The target was a CxxH/CxxC protein.

Target sequence: MNKVNITAHTYVCELPETIQNQIFQECKDTFKSLAFPVDIQEQLDNVKGCKMCDLEDTINVQKYYTK

Starting minibinder sequence: SKLLIRITYKSGKVLEQEFDEEKLANDEKAIDEAADKIIDFVKSEGLPLTRDKEERTMHFRGKDGSPVDNKSIIFKIIFKLNQKLKEKLKKLMQ

Predicted structure:
């Protein structure tokens, strides 16, 4: 079982650590760009507990999905 | 449950308002009203409306000041509220 099946319903915490870090960095960039920037440290644990679909308004999730 | 939205300016000034978490997550009218309240509060305190004049950070806290537990709800609120704030600020700056 070496293929990771990533869909809209996959939890971030289930992903390989390198992918999790990439997702976090992309969320960090988005939160920094807001009219009222959000403290990214508070949101790290929240990101890990989300499904991919929960992040669709924050980052481009489509590039992560397995085809 | 209750959601505390706190805005901290670099100068040390702090604004804090309480909202209904589930209404914000599920009701566009609640988001619109929350955005209006935040802007009005910032204006009434004489603080800058735009981030380029003074750095500021928005924080989200639960009922007793603890971190918010509902992970997916908080992201919906963050994005919807900020999108609405951006729209209203753009309109005010025209």
């Amino acid at each position: 079982m070496n293929k990771v099946n990533i869909t809209a319903h996959t939890y971030v915490c289930e992903l390989p650590e390198t992918i999790q870090n990439q997702i976090f960095q992309e969320c960090k960039d988005t939160f920094k760009s807001l009219a009222f920037p959000v403290d990214i440290q508070e949101q790290l644990d929240n990101v890990k507990g989300c499904k991919m679909c929960d992040l669709e308004d924050t980052i481009n999730v489509q590039k992560y999905y397995t085809k | 449950s209750k959601l505390l939205i706190r805005i901290t300016y670099k100068s040390g000034k702090v604004l804090e308002q309480e909202f209904d978490e589930e209404k914000l997550a599920n009701d566009e009218k609640a988001i619109d009203e929350a955005a209006d309240k935040i802007i009005d509060f910032v204006k009434s305190e004489g603080l800058p409306l735009t981030r380029d004049k003074e750095e500021r950070t928005m924080h989200f806290r639960g009922k007793d000041g603890s971190p918010v537990d509902n992970k997916s709800i908080i992201f919906k609120i963050i994005f919807k509220l900020n999108q609405k704030l951006k729209e209203k600020l753009k309109k005010l700056m025209q």

All structures and effects on binding described here were computed, and are plausible estimates rather than measurements.

## Trial 1: positions 60 and 89

Mutating F to K at position 60 and L to V at position 89 was predicted to reduce binding. In the starting design, the first reference, binder F60 on strand 3 had grazed target V38 and E42, while L89 on helix 2 had grazed target A35 and F36. The variant could not be placed reliably, and the two effects could not be separated.

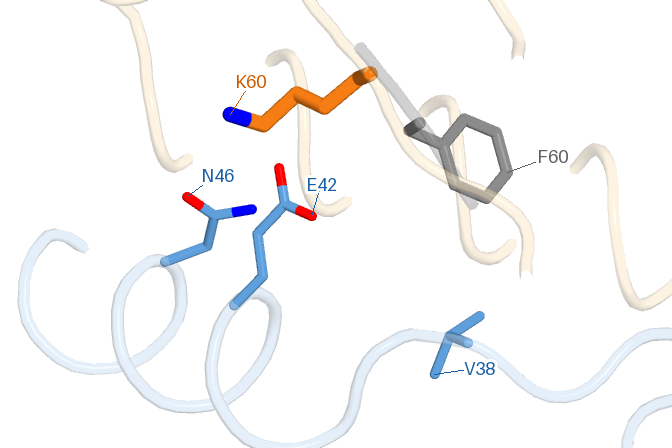
F to K at position 60 near target V38, E42 and N46, with the old side chain gray, the new one orange and target residues blue. These views use one predicted model apiece and draw its polar contacts as dashes; the text counts only contacts that most of the models share.

## Trial 2: positions 78 and 82

With I to D at position 78 and N to S at position 82, the modelled interaction was strongly disfavoured. On binder helix 2, I78 had rested against target F31, V38 and Q43, and N82 had touched target L34 and hydrogen-bonded to the F36 backbone. No dependable complex emerged. Aspartate would put a charge in a largely nonpolar patch, and serine might not reach that backbone.

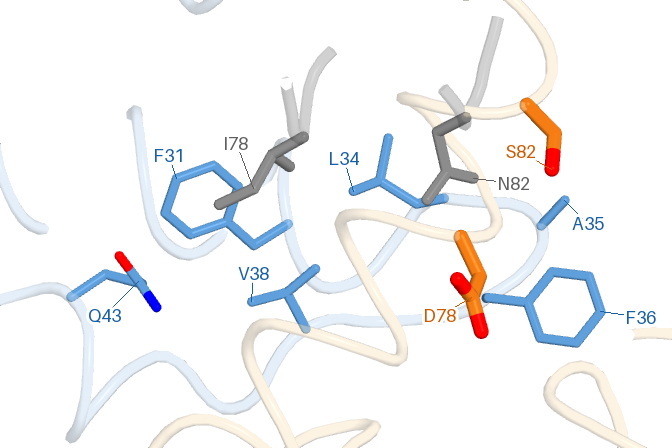
The mutations at 78 and 82, laid onto the earlier pose, near target F31, L34, F36 and V38.

## Trial 3: position 60

F to R at position 60 disfavoured predicted binding, and the binder's placement became uncertain. A positive charge near target E42 might have seemed attractive, but this single mutation suggested that the phenylalanine mattered more than its light contacts implied, perhaps by supporting the binder's fold.

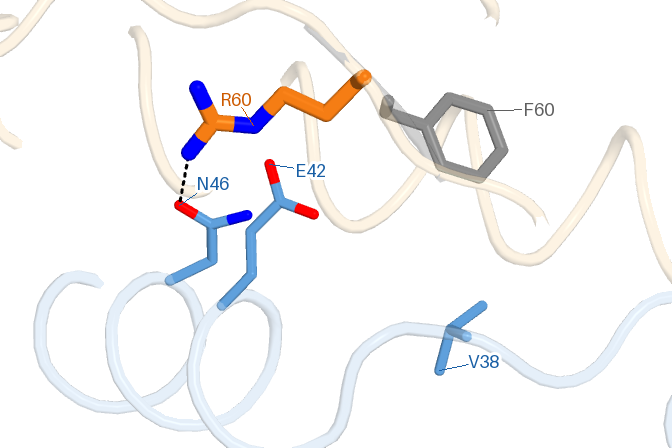
F to R at position 60, with target V38, E42 and N46.

## Trial 4: position 74

Once I to A at position 74 was introduced, the binder was expected to bind more loosely. Binder I74 had only brushed target Q43 and N46, yet alanine left no trustworthy binding arrangement. The isoleucine's bulk may have steadied helix 2 against the rest of the binder.

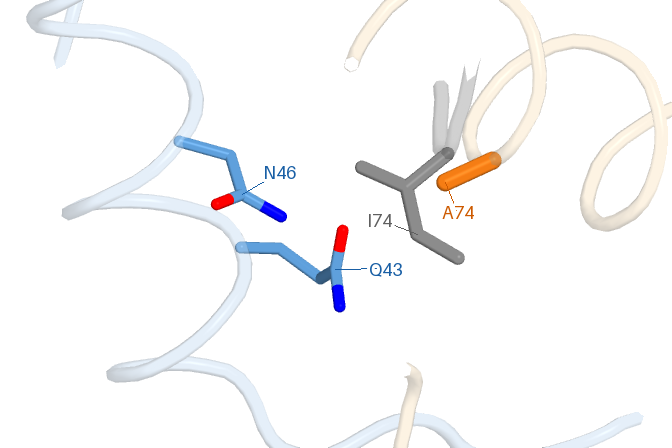
I to A at position 74, with target Q43 and N46.

## Trial 5: positions 71 and 75

K to R at position 71, with F to Y at position 75, made the binder bind worse in the prediction. Binder K71 had lain against target N46 and G49, and F75 had nestled among target F31, Q43, N46, V47, C50 and L55. The variant's position was unresolved. That mostly hydrophobic pocket may not accommodate a hydroxyl, although the bulkier head of arginine could also have interfered.

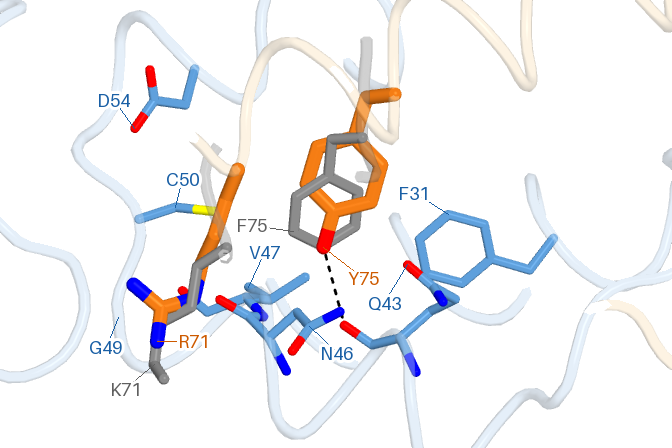
The mutations at 71 and 75, with target F31, N46, V47 and C50.

## Trial 6: positions 50 and 56

The model suggested that T to I at position 50 and R to G at position 56 left affinity higher than before. Binder T50, in a loop, had made no lasting contact, whereas isoleucine met the nonpolar rings of target F36 and P37. Glycine gave up the arginine's contact with target F36 and its hydrogen bond to the A35 backbone, and only skimmed P37.

Further along strand 3, binder M58 and H59 gained hydrogen bonds to target D39, and the F60 backbone gained one to target E42. The strand apparently settled more closely against the target, though neither mutation could be credited alone. This variant became the reference.

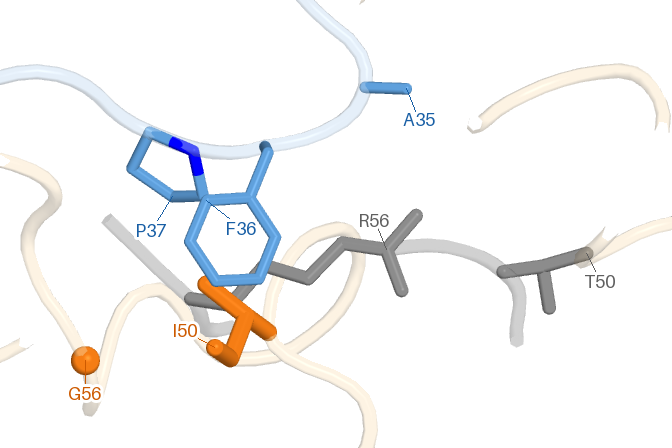
The mutations at 50 and 56, with target A35, F36 and P37.

## Trial 7: positions 60 and 72

F to E at position 60, with S to E at position 72, was predicted to reduce binding sharply. Binder F60 had contacted target V38 and bonded through its backbone to E42, while S72 had sat against target D54. The variant had no convincing placement. Each glutamate would lie near an acidic target residue, so repulsion plausibly added to the loss of the ring.

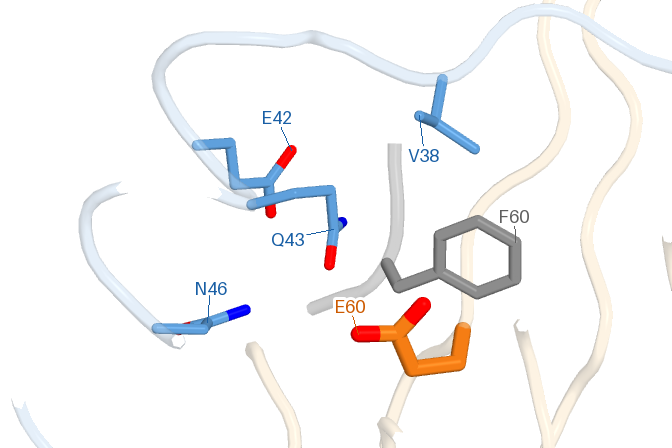
F to E at position 60, with target V38, E42, Q43 and N46.

## Trial 8: position 43

Under K to E at position 43, the computed interaction was favoured. Neither residue, on binder helix 1, made steady contact with the target. Elsewhere, binder R51 and I78 gained contact with target F36, and binder E55 with target P37, while hydrogen bonds from binder H59 and K71 to target D39 and N46, respectively, disappeared. These mixed shifts did not clearly explain the gain. The mutation was carried into the reference.

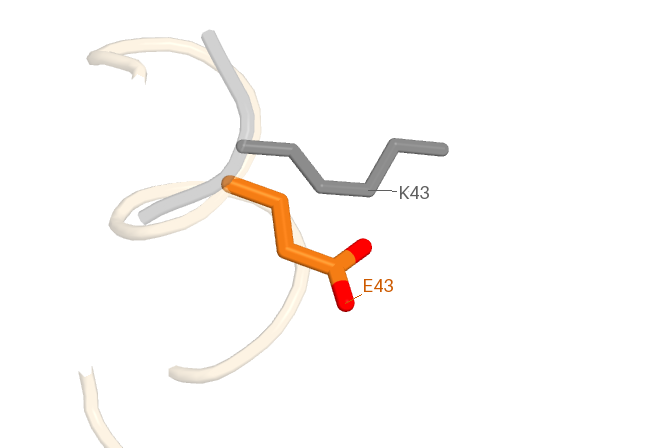
K to E at position 43, with the old binder laid onto the new pose and no target residue close enough to draw.

## Trial 9: positions 56 and 78

G to Q at position 56 and I to M at position 78 had an essentially neutral influence on predicted binding. Glutamine lay more fully against target P37 than glycine had. Methionine kept the isoleucine's contacts with target L34, F36 and Q43, and exchanged V38 for F31, suggesting that this patch accepted another hydrophobic shape. Neither mutation was kept.

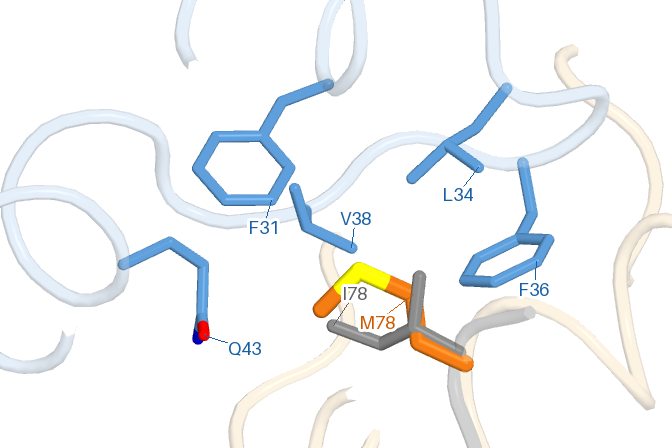
I to M at position 78, with target F31, L34, F36, V38 and Q43.

## Trial 10: positions 51 and 68

With R to L at position 51 and V to I at position 68, the binder was expected to bind much as before. Leucine lost the arginine's hydrogen bonds to the backbone of target K32 and L34 and its contact with F36, but retained the P37 contact and the backbone pairing with A35. That pairing, which needs no particular side chain, may have sufficed. Binder position 68 stayed clear of the target, and the reference was unchanged.

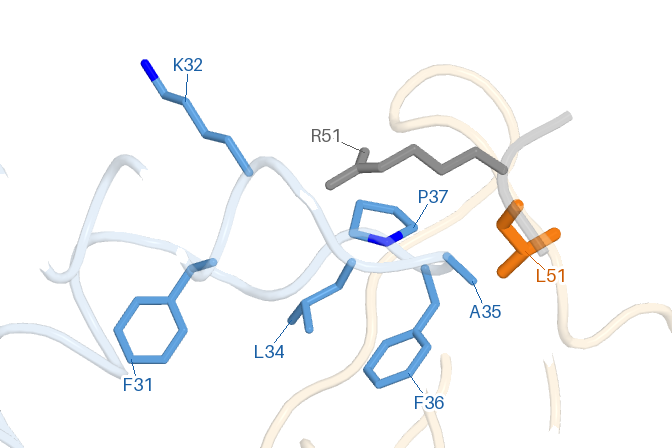
R to L at position 51, with target K32, L34, A35, F36 and P37.

## Trial 11: positions 55 and 72

E to F at position 55 and S to N at position 72 made the binder bind about the same in the model. The new residues touched the same target partners as the old, P37 and D54 respectively, while binder L49 and R51 lost contact with target F36. An aromatic ring beside the proline brought no evident advantage, and the pair was not retained.

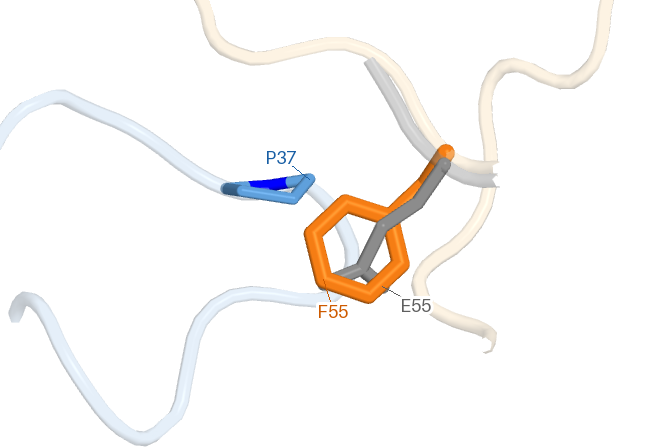
E to F at position 55, with target P37.

## Trial 12: positions 49 and 60

L to K at position 49 and F to L at position 60 left predicted affinity lower than before. Binder L49 had leaned on target F36, a contact that lysine did not maintain, and nearby R51 lost its hold on target L34, A35 and F36. Leucine at 60 preserved the backbone bond to target E42. A loosened binder loop was one plausible cause, and loss of the ring at 60 another.

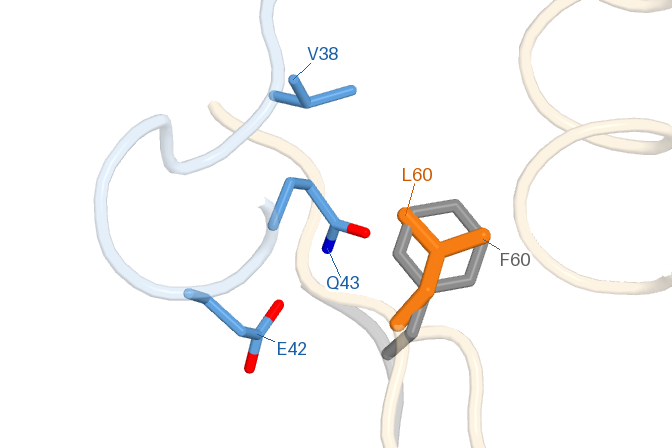
F to L at position 60, with target V38, E42 and Q43.

## Trial 13: positions 6 and 45

R to K at position 6 and E to K at position 45 were predicted to enhance binding. Neither binder position, on strand 1 and helix 1 respectively, held the target before or after. Binder R51 exchanged a hydrogen bond to the backbone of target K32 for one to that of F36, while binder E55 and I78 lost contact with target P37 and V38, respectively. The contacts offered no clear explanation. Both mutations entered the reference.

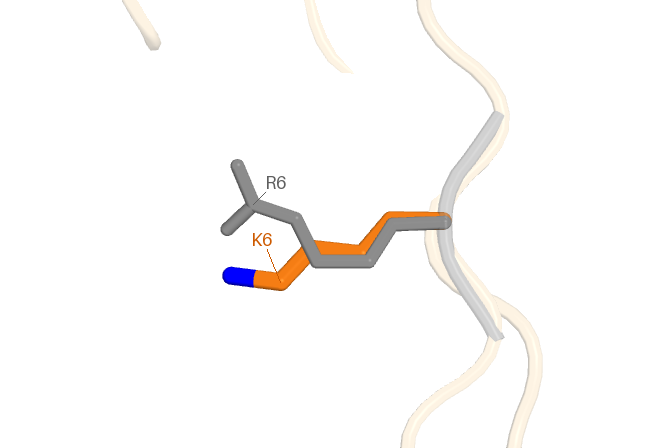
R to K at position 6, with no target residue close enough to draw.

## Trial 14: positions 60 and 72

With F to Q at position 60 and S to H at position 72, the modelled interaction was heavily disfavoured. Glutamine kept the backbone bond to target E42 and added a hydrogen bond to Q43, while histidine, like serine, touched target D54. The contacts therefore did not account for the decline, although every replacement of binder F60, alone or paired, had accompanied a poorer prediction.

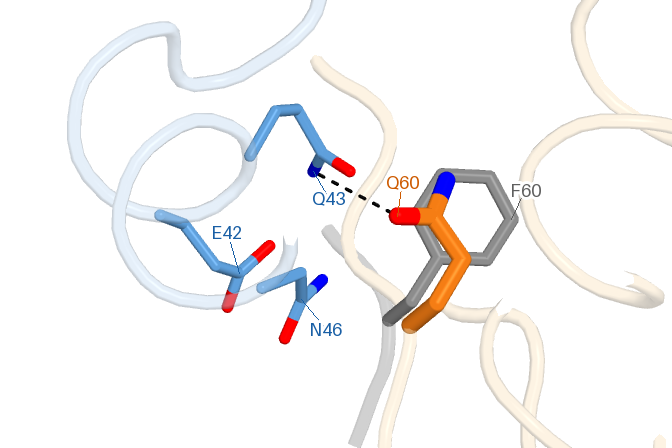
F to Q at position 60, with target E42, Q43 and N46.

## Trial 15: position 71

K to I at position 71 strongly disfavoured predicted binding. Binder K71 had lain along target N46 and C50, and with isoleucine no reliable complex formed. A short, branched, nonpolar residue probably suited this partly polar surface less well than the long, flexible lysine.

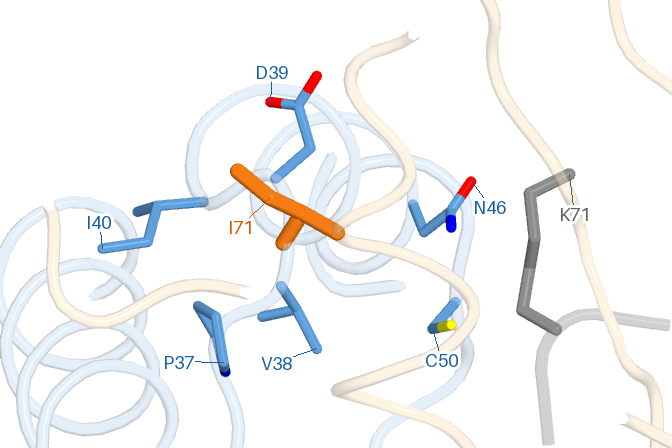
K to I at position 71, laid onto the earlier pose, with target residues including N46 and C50.

## Trial 16: positions 75 and 81

Once F to K at position 75 and L to A at position 81 were introduced, the binder was expected to bind far more loosely. Binder F75 had filled the pocket of target F31, N46, V47, C50 and L55, and L81 had covered target F36. The variant could not be positioned with confidence. Burying a charge and trimming a hydrophobic contact could each have been costly.

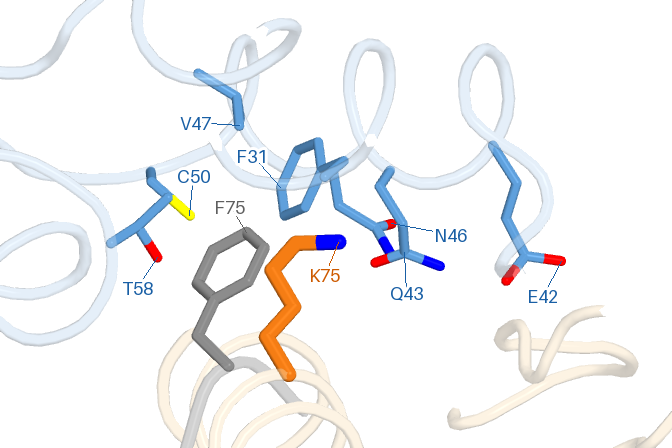
F to K at position 75, laid onto the earlier pose, with target F31, N46, V47 and C50.

## The resulting design

The best design was the reference from trial 13, which combined the mutations of trials 6, 8 and 13. It had a confidently modelled interface and was predicted to bind far better than the start.

Final sequence: SKLLIKITYKSGKVLEQEFDEEKLANDEKAIDEAADKIIDFVESKGLPLIRDKEEGTMHFRGKDGSPVDNKSIIFKIIFKLNQKLKEKLKKLMQ

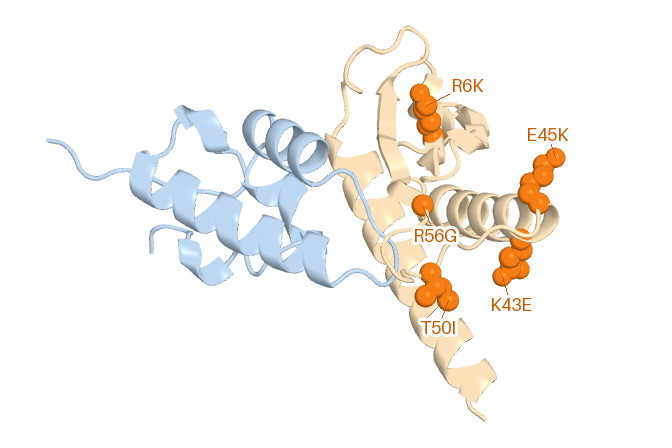
The whole final complex, with the target pale blue, the binder pale orange and side chains that differ from the start as orange spheres.

The predictions favoured hydrophobic side chains on binder helix 2: phenylalanine at 75 for the pocket around target F31, V47 and L55, and isoleucine or methionine at 78. Binder L49, M58, L81 and L85 gathered around target F36. Backbone hydrogen bonds tied binder positions 51 and 58 to the target loop from A35 to D39, and N82 also bonded to that loop. Salt bridges joined binder R61 to target E42 and binder K76 to target D57, though neither position was varied.

The predictions also favoured keeping phenylalanine at binder position 60, isoleucine at 74, lysine at 71 and a small neutral residue at 72, whereas 51, 55 and 56 appeared tolerant. The changes to avoid, several inferred from paired mutations, were polar or charged groups at the hydrophobic sites, acids facing target E42 or D54, and the trimming of large nonpolar residues merely because they scarcely touched the target.